Side-chain changes in a minibinder against a bacterial response regulator receiver protein

The starting design is a helical minibinder of 84 residues that rests its first and third helices against a largely helical face of its target, a bacterial response regulator receiver protein. Every structure and every effect on binding described here is predicted by computation, not measured.

Target sequence: MKTILFVEDEPTLQKTLSLALEQEGYTVKNALDGEIGLNLAKEIKPDLILLDLILPKMDGFEVLDELKKDDSTKSIPVIVLTNLESSQDIEKALVLGANTYLVKANYDLKEVIDKVKENIK

Starting design: SSSSKKSKASQLMYLLRWILDFVDSVLEDKDGGNSEVVKENVEEVFEMFLEEVEELAEEEDEEELEELLEILEELLEEFKEAVQ

Backbone model:
Amino acid sequence: MKTILFVEDEPTLQKTLSLALEQEGYTVKNALDGEIGLNLAKEIKPDLILLDLILPKMDGFEVLDELKKDDSTKSIPVIVLTNLESSQDIEKALVLGANTYLVKANYDLKEVIDKVKENIK
Amino acid sequence: SSSSKKSKASQLMYLLRWILDFVDSVLEDKDGGNSEVVKENVEEVFEMFLEEVEELAEEEDEEELEELLEILEELLEEFKEAVQ
């Protein structure tokens, strides 16, 4: 059983993608802000993290940086799933260690699920 | 800011597309082990999205909202008919 941590503050999107991933056989743990997301990542050590960059409390760039600096979480693959689409934001996330960067508007649900399957180990 | 700021209606369009994708996947997987729970989940997602559209109605352009509301109402009705 693989566990996905989904860090997203928009509750309808969070519910929709979580249900779709659960239908694929994954366990999904949810965090509504970056601070909770970082704490859960350290506590449960998920098999993959889906991470929005626009988050309350601790923004997603900070979460990503903290995850990749910590030996206990840095090996966990991180897919960024966000509305930020500038080349500058994309480059920053990739330099910080994101495995993949998905702009929500450019991917349908099946494509997101396929990216999860490609990255989860 | 440098990040493209789109209207809330525009941002809700990709969310609606994902909801429709999820509904389609549910309807294709009719052999799901707990079909009543799946139906309730779809209805919950529609209701959550309707609430977001209603909140937008308090803040934004009426025309875009009316279009989103019509689409949502049609989709919810179609889903209810499909699972009868």

On the binder's first helix, Trp18 lies among target Leu13, Leu17, Leu81, Asp108, Leu109 and Val112 and hydrogen-bonds to the backbone of target Tyr107. Binder Tyr14, Leu15 and Phe22 extend the packing, while Arg17 and Asp21 bond to the target backbone. On the third helix, binder Val45 and Met48 rest against the target helix bearing Thr12 and Thr16, and Glu44 forms a salt bridge with target Lys15. All changes are made in the binder, and each variant is compared with the reference, the best design up to that point.

(1) Threonine in place of Tyr14, alanine in place of Gly32 and isoleucine in place of Val45 give a variant that is superior by the score. Val45 meets only target Thr16, whereas the larger isoleucine also reaches Lys15 and Leu19. Thr14 keeps target Lys104 but gives up the tyrosine's other contacts, including a hydrogen bond to Asn83, and Ala32 grazes target Gln23. Fuller packing at position 45 may contribute, although no change is isolated. This variant becomes the reference.

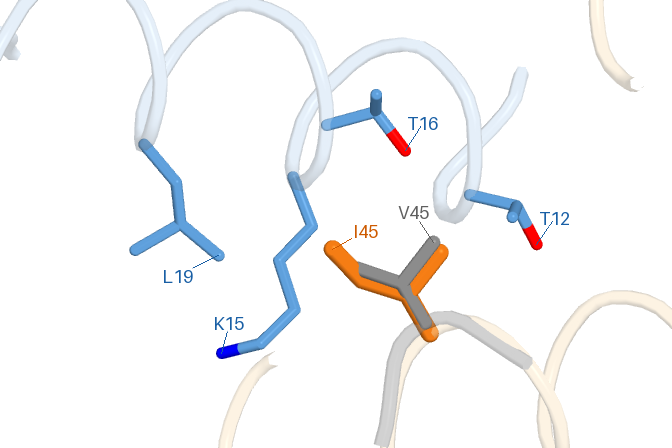
Isoleucine in place of Val45 near target Thr12, Lys15, Thr16 and Leu19, with the old side chain gray, the new one orange and target residues blue. Here and below, any dashes link polar atoms that lie close in one sampled model; the text counts only contacts that most of the models share.

(2) Methionine in place of both Phe49 and Glu52 is predicted to be helpful. Position 52, on the third helix, loses a hydrogen bond to target Thr12 but no longer holds a negative charge beside target Glu10, which plausibly relieves repulsion. Position 49 only brushes target Thr12 with either side chain. Both methionines are carried forward.

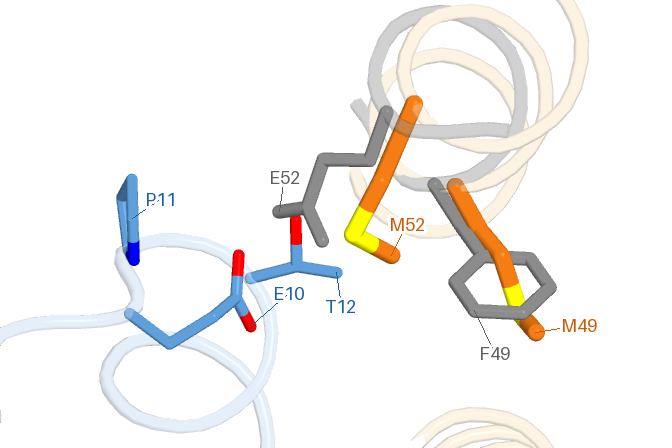
Methionine in place of Glu52 and Phe49, with target Glu10, Pro11 and Thr12.

(3) With phenylalanine in place of Lys6, leucine in place of Arg17 and proline in place of Asp21, the variant is far inferior by the score. Leu17 lies against target Tyr107 and Asp108 but cannot reproduce the arginine's backbone hydrogen bonds. Pro21 loses target Leu109 and, lacking an amide hydrogen, may distort the first helix. Position 6 has no lasting contact in either form.

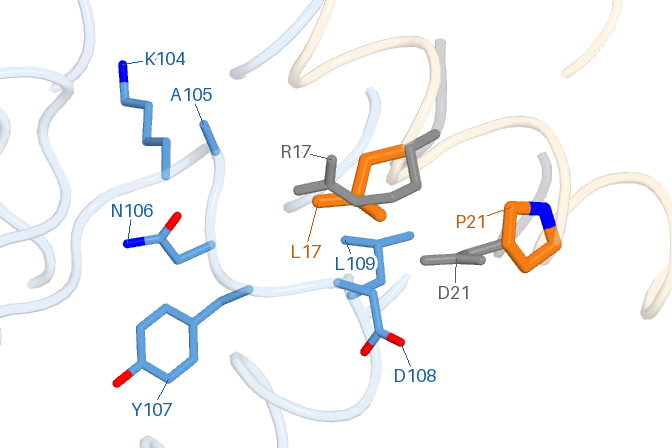
Leucine in place of Arg17 and proline in place of Asp21, with target Lys104 through Leu109.

(4) Alanine in place of Asp21 and methionine in place of Val38 are predicted to be harmless, though no improvement. Ala21 still touches target Leu109, shedding both the hydrogen bond to its backbone and the like charge near target Asp108, effects that may cancel. Position 38 stays off the interface. Binder Arg17 loses its bonds to target Lys104 and Ala105 at no evident net cost. The reference is unchanged.

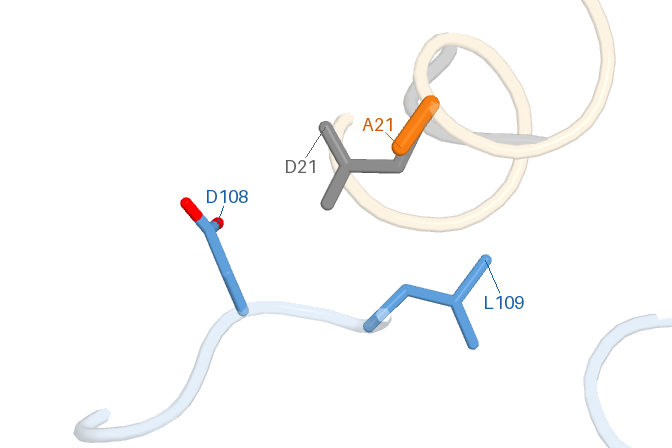
Alanine in place of Asp21, beside target Asp108 and Leu109.

(5) A variant with methionine in place of Ser2 and tyrosine in place of both Leu15 and Phe22 is inferior by the score. Tyr15 keeps target Leu13 but trades Thr12 for Glu10, while Tyr22 retains target Leu19 and Ala20. Met2 makes no stable contact, and binder Trp18 loses target Leu17. The larger, more polar side chains may fit less well around the tryptophan.

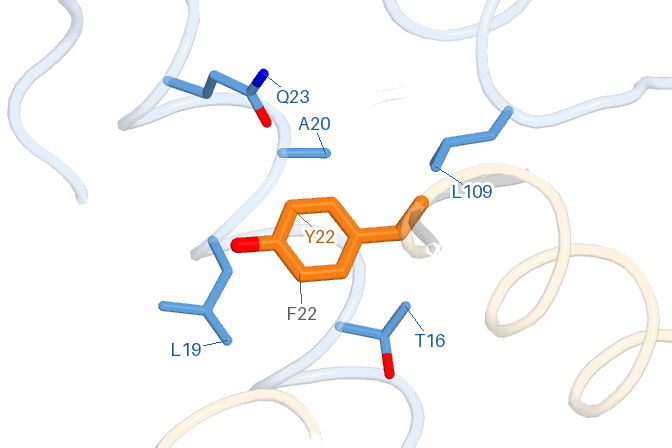
Tyrosine in place of Phe22, with target Thr16, Leu19, Ala20, Gln23 and Leu109.

(6) Glutamate in place of Thr14 together with arginine in place of Ile45 is predicted to be very harmful. In the reference these positions lie against target Lys104 and Lys15, respectively, but the variant cannot be placed reliably on the target. Arginine would bring a positive charge toward target Lys15, and either new charge could be costly to bury, although these remain conjectures.

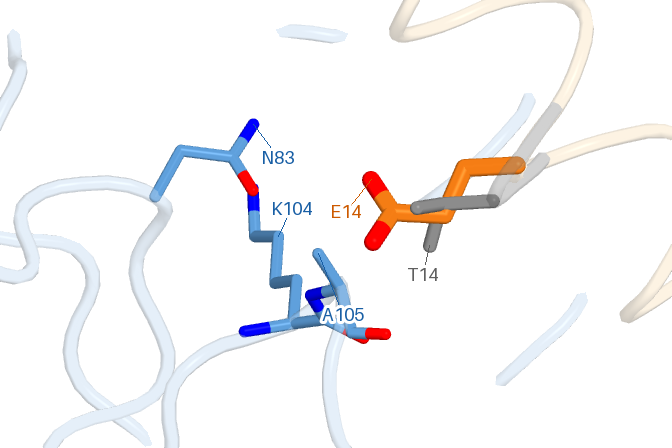
Glutamate in place of Thr14, with target Asn83, Lys104 and Ala105.

(7) Isoleucine in place of Asp21, proline in place of Ser25 and serine in place of Asn34 make the design inferior by the score. Ile21 contacts target Leu109 and Lys110 without the aspartate's hydrogen bond, Pro25 loses the serine's bond to target Gln23, and position 34 remains out of contact. Since variant 4 tolerates losing the bond at position 21, proline within the first helix is a reasonable suspect.

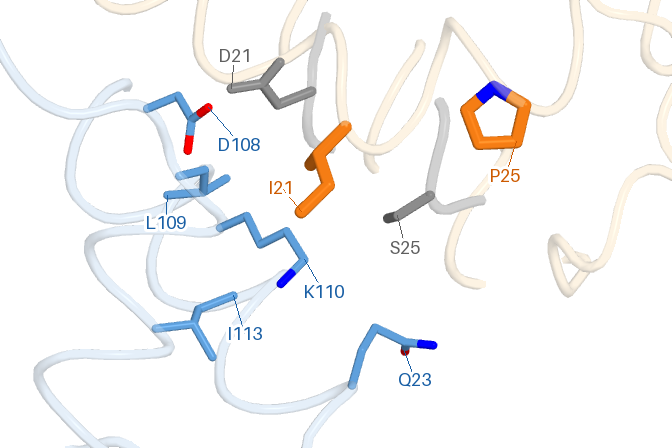
Isoleucine in place of Asp21 and proline in place of Ser25, near target Gln23, Asp108, Leu109 and Lys110.

(8) Combining glutamine in place of Arg17, asparagine in place of Phe22 and methionine in place of Glu44 is predicted to be very harmful. No dependable arrangement of the complex emerges. The changes remove the arginine that bonds to the target backbone, the ring covering target Leu19 and Ala20, and the charge paired with target Lys15. Their separate costs cannot be distinguished.

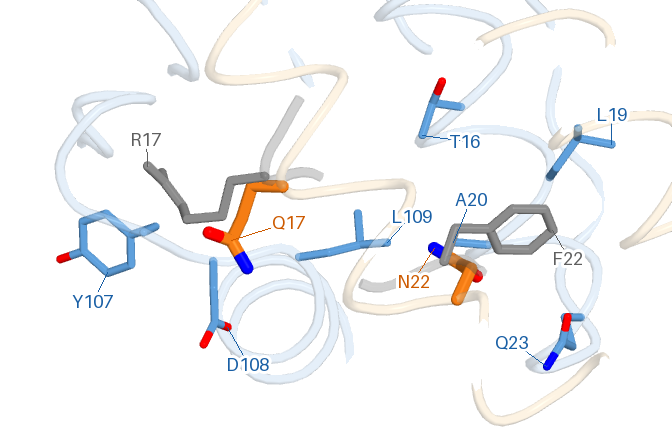
Glutamine in place of Arg17 and asparagine in place of Phe22, overlaid on the reference pose near target Leu19, Ala20, Tyr107 and Asp108.

(9) The variant carrying methionine in place of Lys6, aspartate in place of Glu44 and alanine in place of Met48 is far inferior by the score. Asp44 preserves the salt bridge with target Lys15 but no longer packs against it, and Ala48 keeps target Thr12 while losing Pro11. Position 6 again has no stable contact. The third helix therefore appears to need side chains with enough reach, even when charge is conserved.

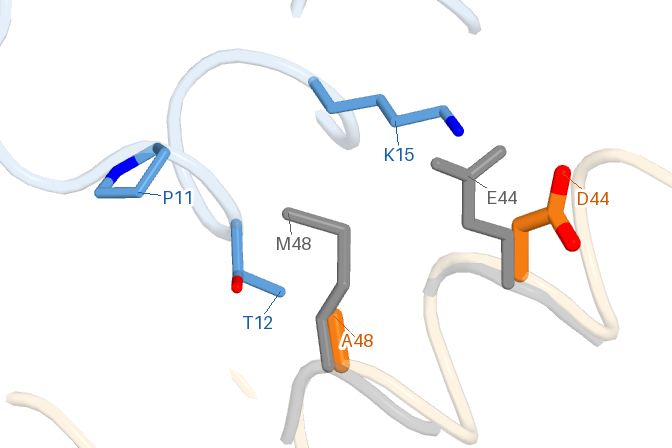
Alanine in place of Met48 and aspartate in place of Glu44, with target Pro11, Thr12 and Lys15.

(10) Asparagine in place of both Phe22 and Met49 is predicted to be severely harmful. The binder's placement becomes uncertain. In the reference, Phe22 covers target Leu19 and Ala20, a nonpolar patch that a small amide probably suits poorly. Met49 scarcely reaches target Thr12, but a polar residue there might also disturb the binder's own packing.

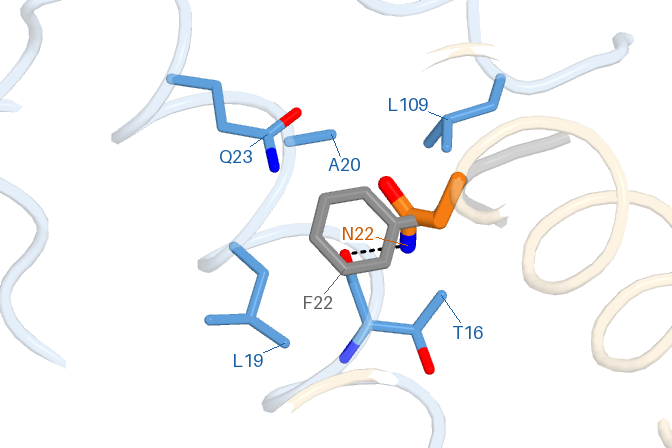
Asparagine in place of Phe22, with target Thr16, Leu19, Ala20, Gln23 and Leu109.

(11) Tryptophan in place of Thr14, glutamine in place of Ser25 and leucine in place of Met49 leave the design far inferior by the score. Trp14 adds target Leu13, Asn83 and Ala105 to the existing contact with Lys104. Gln25 only skims target Gln23 and Glu24, losing the serine's hydrogen bond, and Leu49 remains marginal to the interface. The contacts do not explain so large a decline, but wider coverage evidently does not ensure a gain.

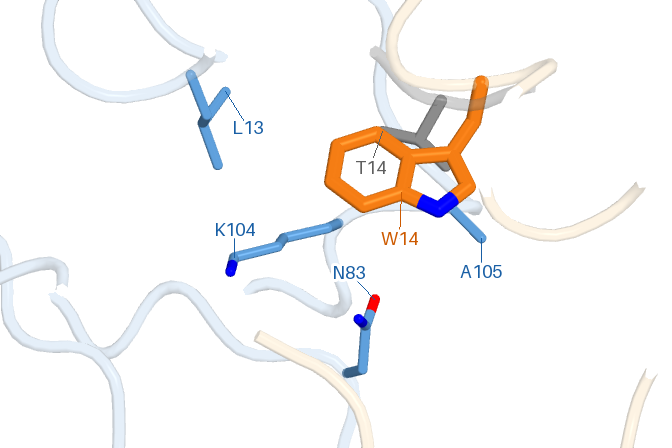
Tryptophan in place of Thr14, with target Leu13, Asn83, Lys104 and Ala105.

(12) Taken together, glutamate in place of Gln11, arginine in place of Leu15 and asparagine in place of Asp29 are predicted to be very harmful. Arg15 keeps target Thr12 and Leu13 and gains a salt bridge with Glu10, but binder Ile45 loses target Lys15 and binder Met48 loses target Pro11. Glu11 grazes the like-charged target Glu10, while position 29 still brushes target Gln23. Accommodating a charge at the leucine's site may cost more than the salt bridge returns.

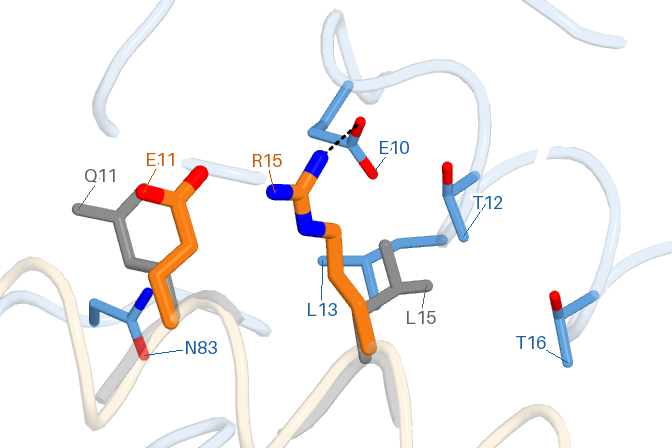
Arginine in place of Leu15 and glutamate in place of Gln11, near target Glu10, Thr12, Leu13 and Asn83.

(13) With proline in place of Trp18, valine in place of Ile19 and glutamate in place of Met52, the variant is far inferior by the score. It has no reliable modelled position on the target. Proline removes the large ring seated among the target's aliphatic residues, along with its bond to target Tyr107, and may bend the helix. This is the likeliest cause, since Ile19 touches the target only lightly, although Glu52 also restores the acid that lies near target Glu10 in the starting design.

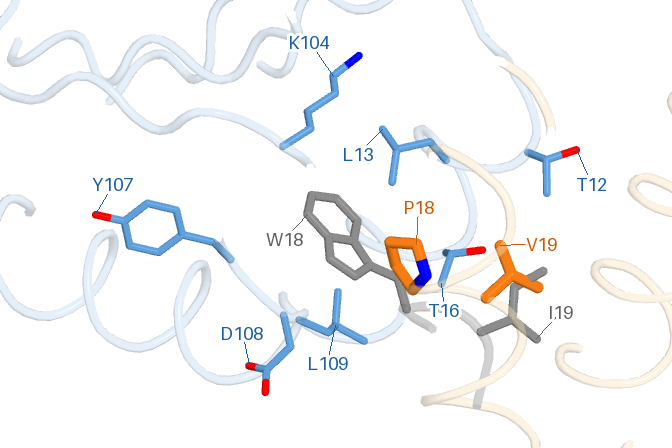
Proline in place of Trp18 and valine in place of Ile19, near target Leu13, Thr16, Tyr107 and Leu109.

(14) Arginine in place of Ser10, isoleucine in place of Gly33 and methionine in place of Val38 make the design superior by the score. Whereas Ser10 hardly reaches target Ala105, the long, positive arginine forms a salt bridge with Glu85 in a target loop. Positions 33 and 38 make no lasting target contact, so the bridge is the most direct explanation, although effects within the binder remain possible. All three changes enter the reference.

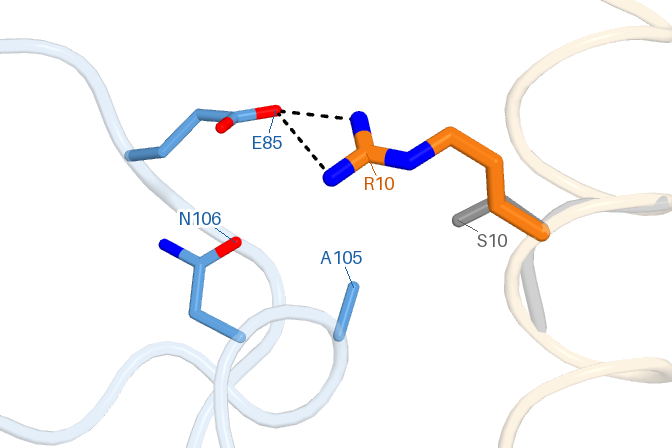
Arginine in place of Ser10, with target Glu85, Ala105 and Asn106.

(15) Glutamate in place of Arg17, valine in place of Phe22 and asparagine in place of Ile45 are predicted to be severely harmful. No trustworthy model of the complex results. Glutamate cannot donate the arginine's hydrogen bond to target Ala105 and may be repelled by target Asp108. Valine offers less surface to target Leu19 and Ala20, and asparagine puts a polar group where isoleucine meets target Lys15 and Thr16. Any of these could contribute.

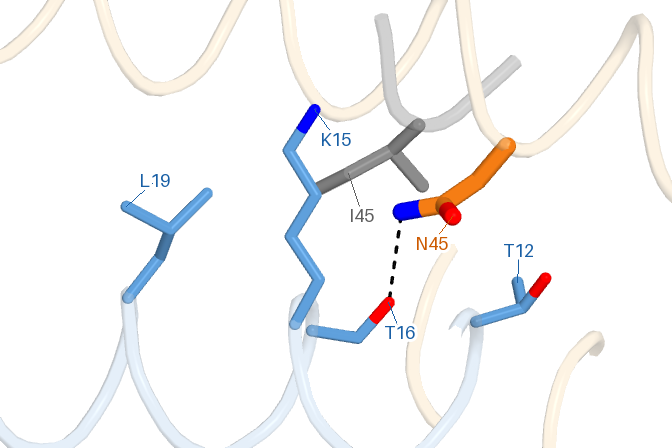
Asparagine in place of Ile45, with target Thr12, Lys15, Thr16 and Leu19.

(16) A variant with alanine in place of Asp21, threonine in place of Ile71 and lysine in place of Glu78 is about level with the reference by the score. Ala21 again keeps target Leu109 while losing both a hydrogen bond and a likely repulsion. The other changes lie on the fourth helix, out of contact with the target. None is retained.

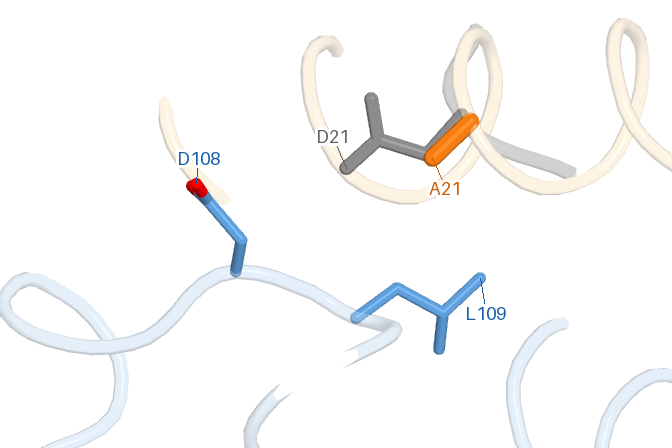
Alanine in place of Asp21, with target Asp108 and Leu109.

(17) Alanine in place of Asp21, now with serine in place of Asn34 and methionine in place of Leu76, is predicted to be harmless but brings no gain. Ala21 rests on target Leu109, and positions 34 and 76 stay off the interface. Binder Arg17 gains a salt bridge with target Asp108, and binder Phe22 reaches target Thr16, without any net advantage. The reference stands.

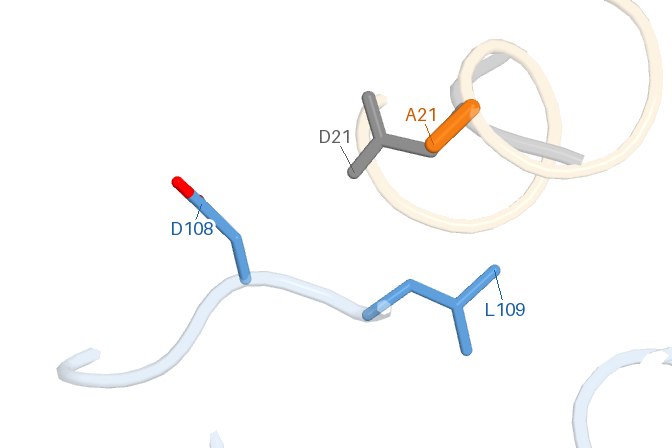
Target Asp108 and Leu109 beside alanine in place of binder Asp21.

(18) Arginine in place of Ser7 and histidine in place of Glu62 yield a variant that is inferior by the score. Neither position, on the first helix and in a loop respectively, holds a stable target contact before or after. Binder Asp29 gains a hydrogen bond to target Gln23, so the contacts leave the decline unexplained.

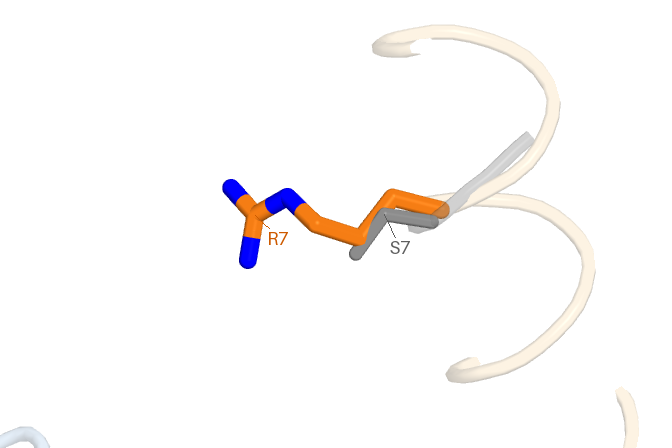
Arginine in place of Ser7, with no target residue near enough to be drawn.

The best design overall is variant 14, which is far superior to the start by the score. It carries Thr14, Ala32 and Ile45 from variant 1, Met49 and Met52 from variant 2, and its own Arg10, Ile33 and Met38.

Final design: SSSSKKSKARQLMTLLRWILDFVDSVLEDKDAINSEVMKENVEEIFEMMLEMVEELAEEEDEEELEELLEILEELLEEFKEAVQ

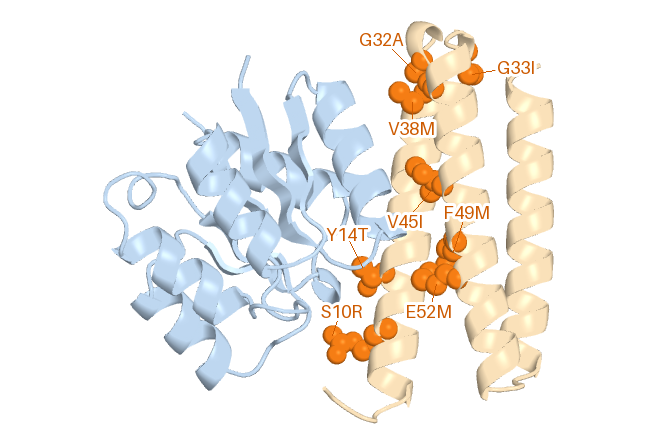
The whole final complex, with the target pale blue, the binder pale orange and side chains that differ from the start as orange spheres.

The predictions favor a nonpolar center on the binder's first helix: Trp18 among target Leu13, Leu81, Leu109 and Val112, flanked by Leu15 against target Thr12 and Leu13 and by Phe22 over target Leu19 and Ala20. On the third helix they favor nonpolar side chains with adequate reach, Ile45 against target Lys15 and Thr16 and Met48 against target Pro11 and Thr12. Around this center, the preferred charges complement the target, with Arg10 facing target Glu85, Glu44 facing target Lys15 and neutral Met52 beside target Glu10. Binder Arg17 and Ser25 supply hydrogen bonds, a small threonine suffices at position 14, and position 21 accepts aspartate or alanine.

The predictions disfavor proline in the first helix, small or polar replacements for binder Phe22, charged or polar residues at positions 15 and 45, and shorter side chains at 44 and 48. Because the changes come in groups, each of these preferences is an inference from the variants taken together.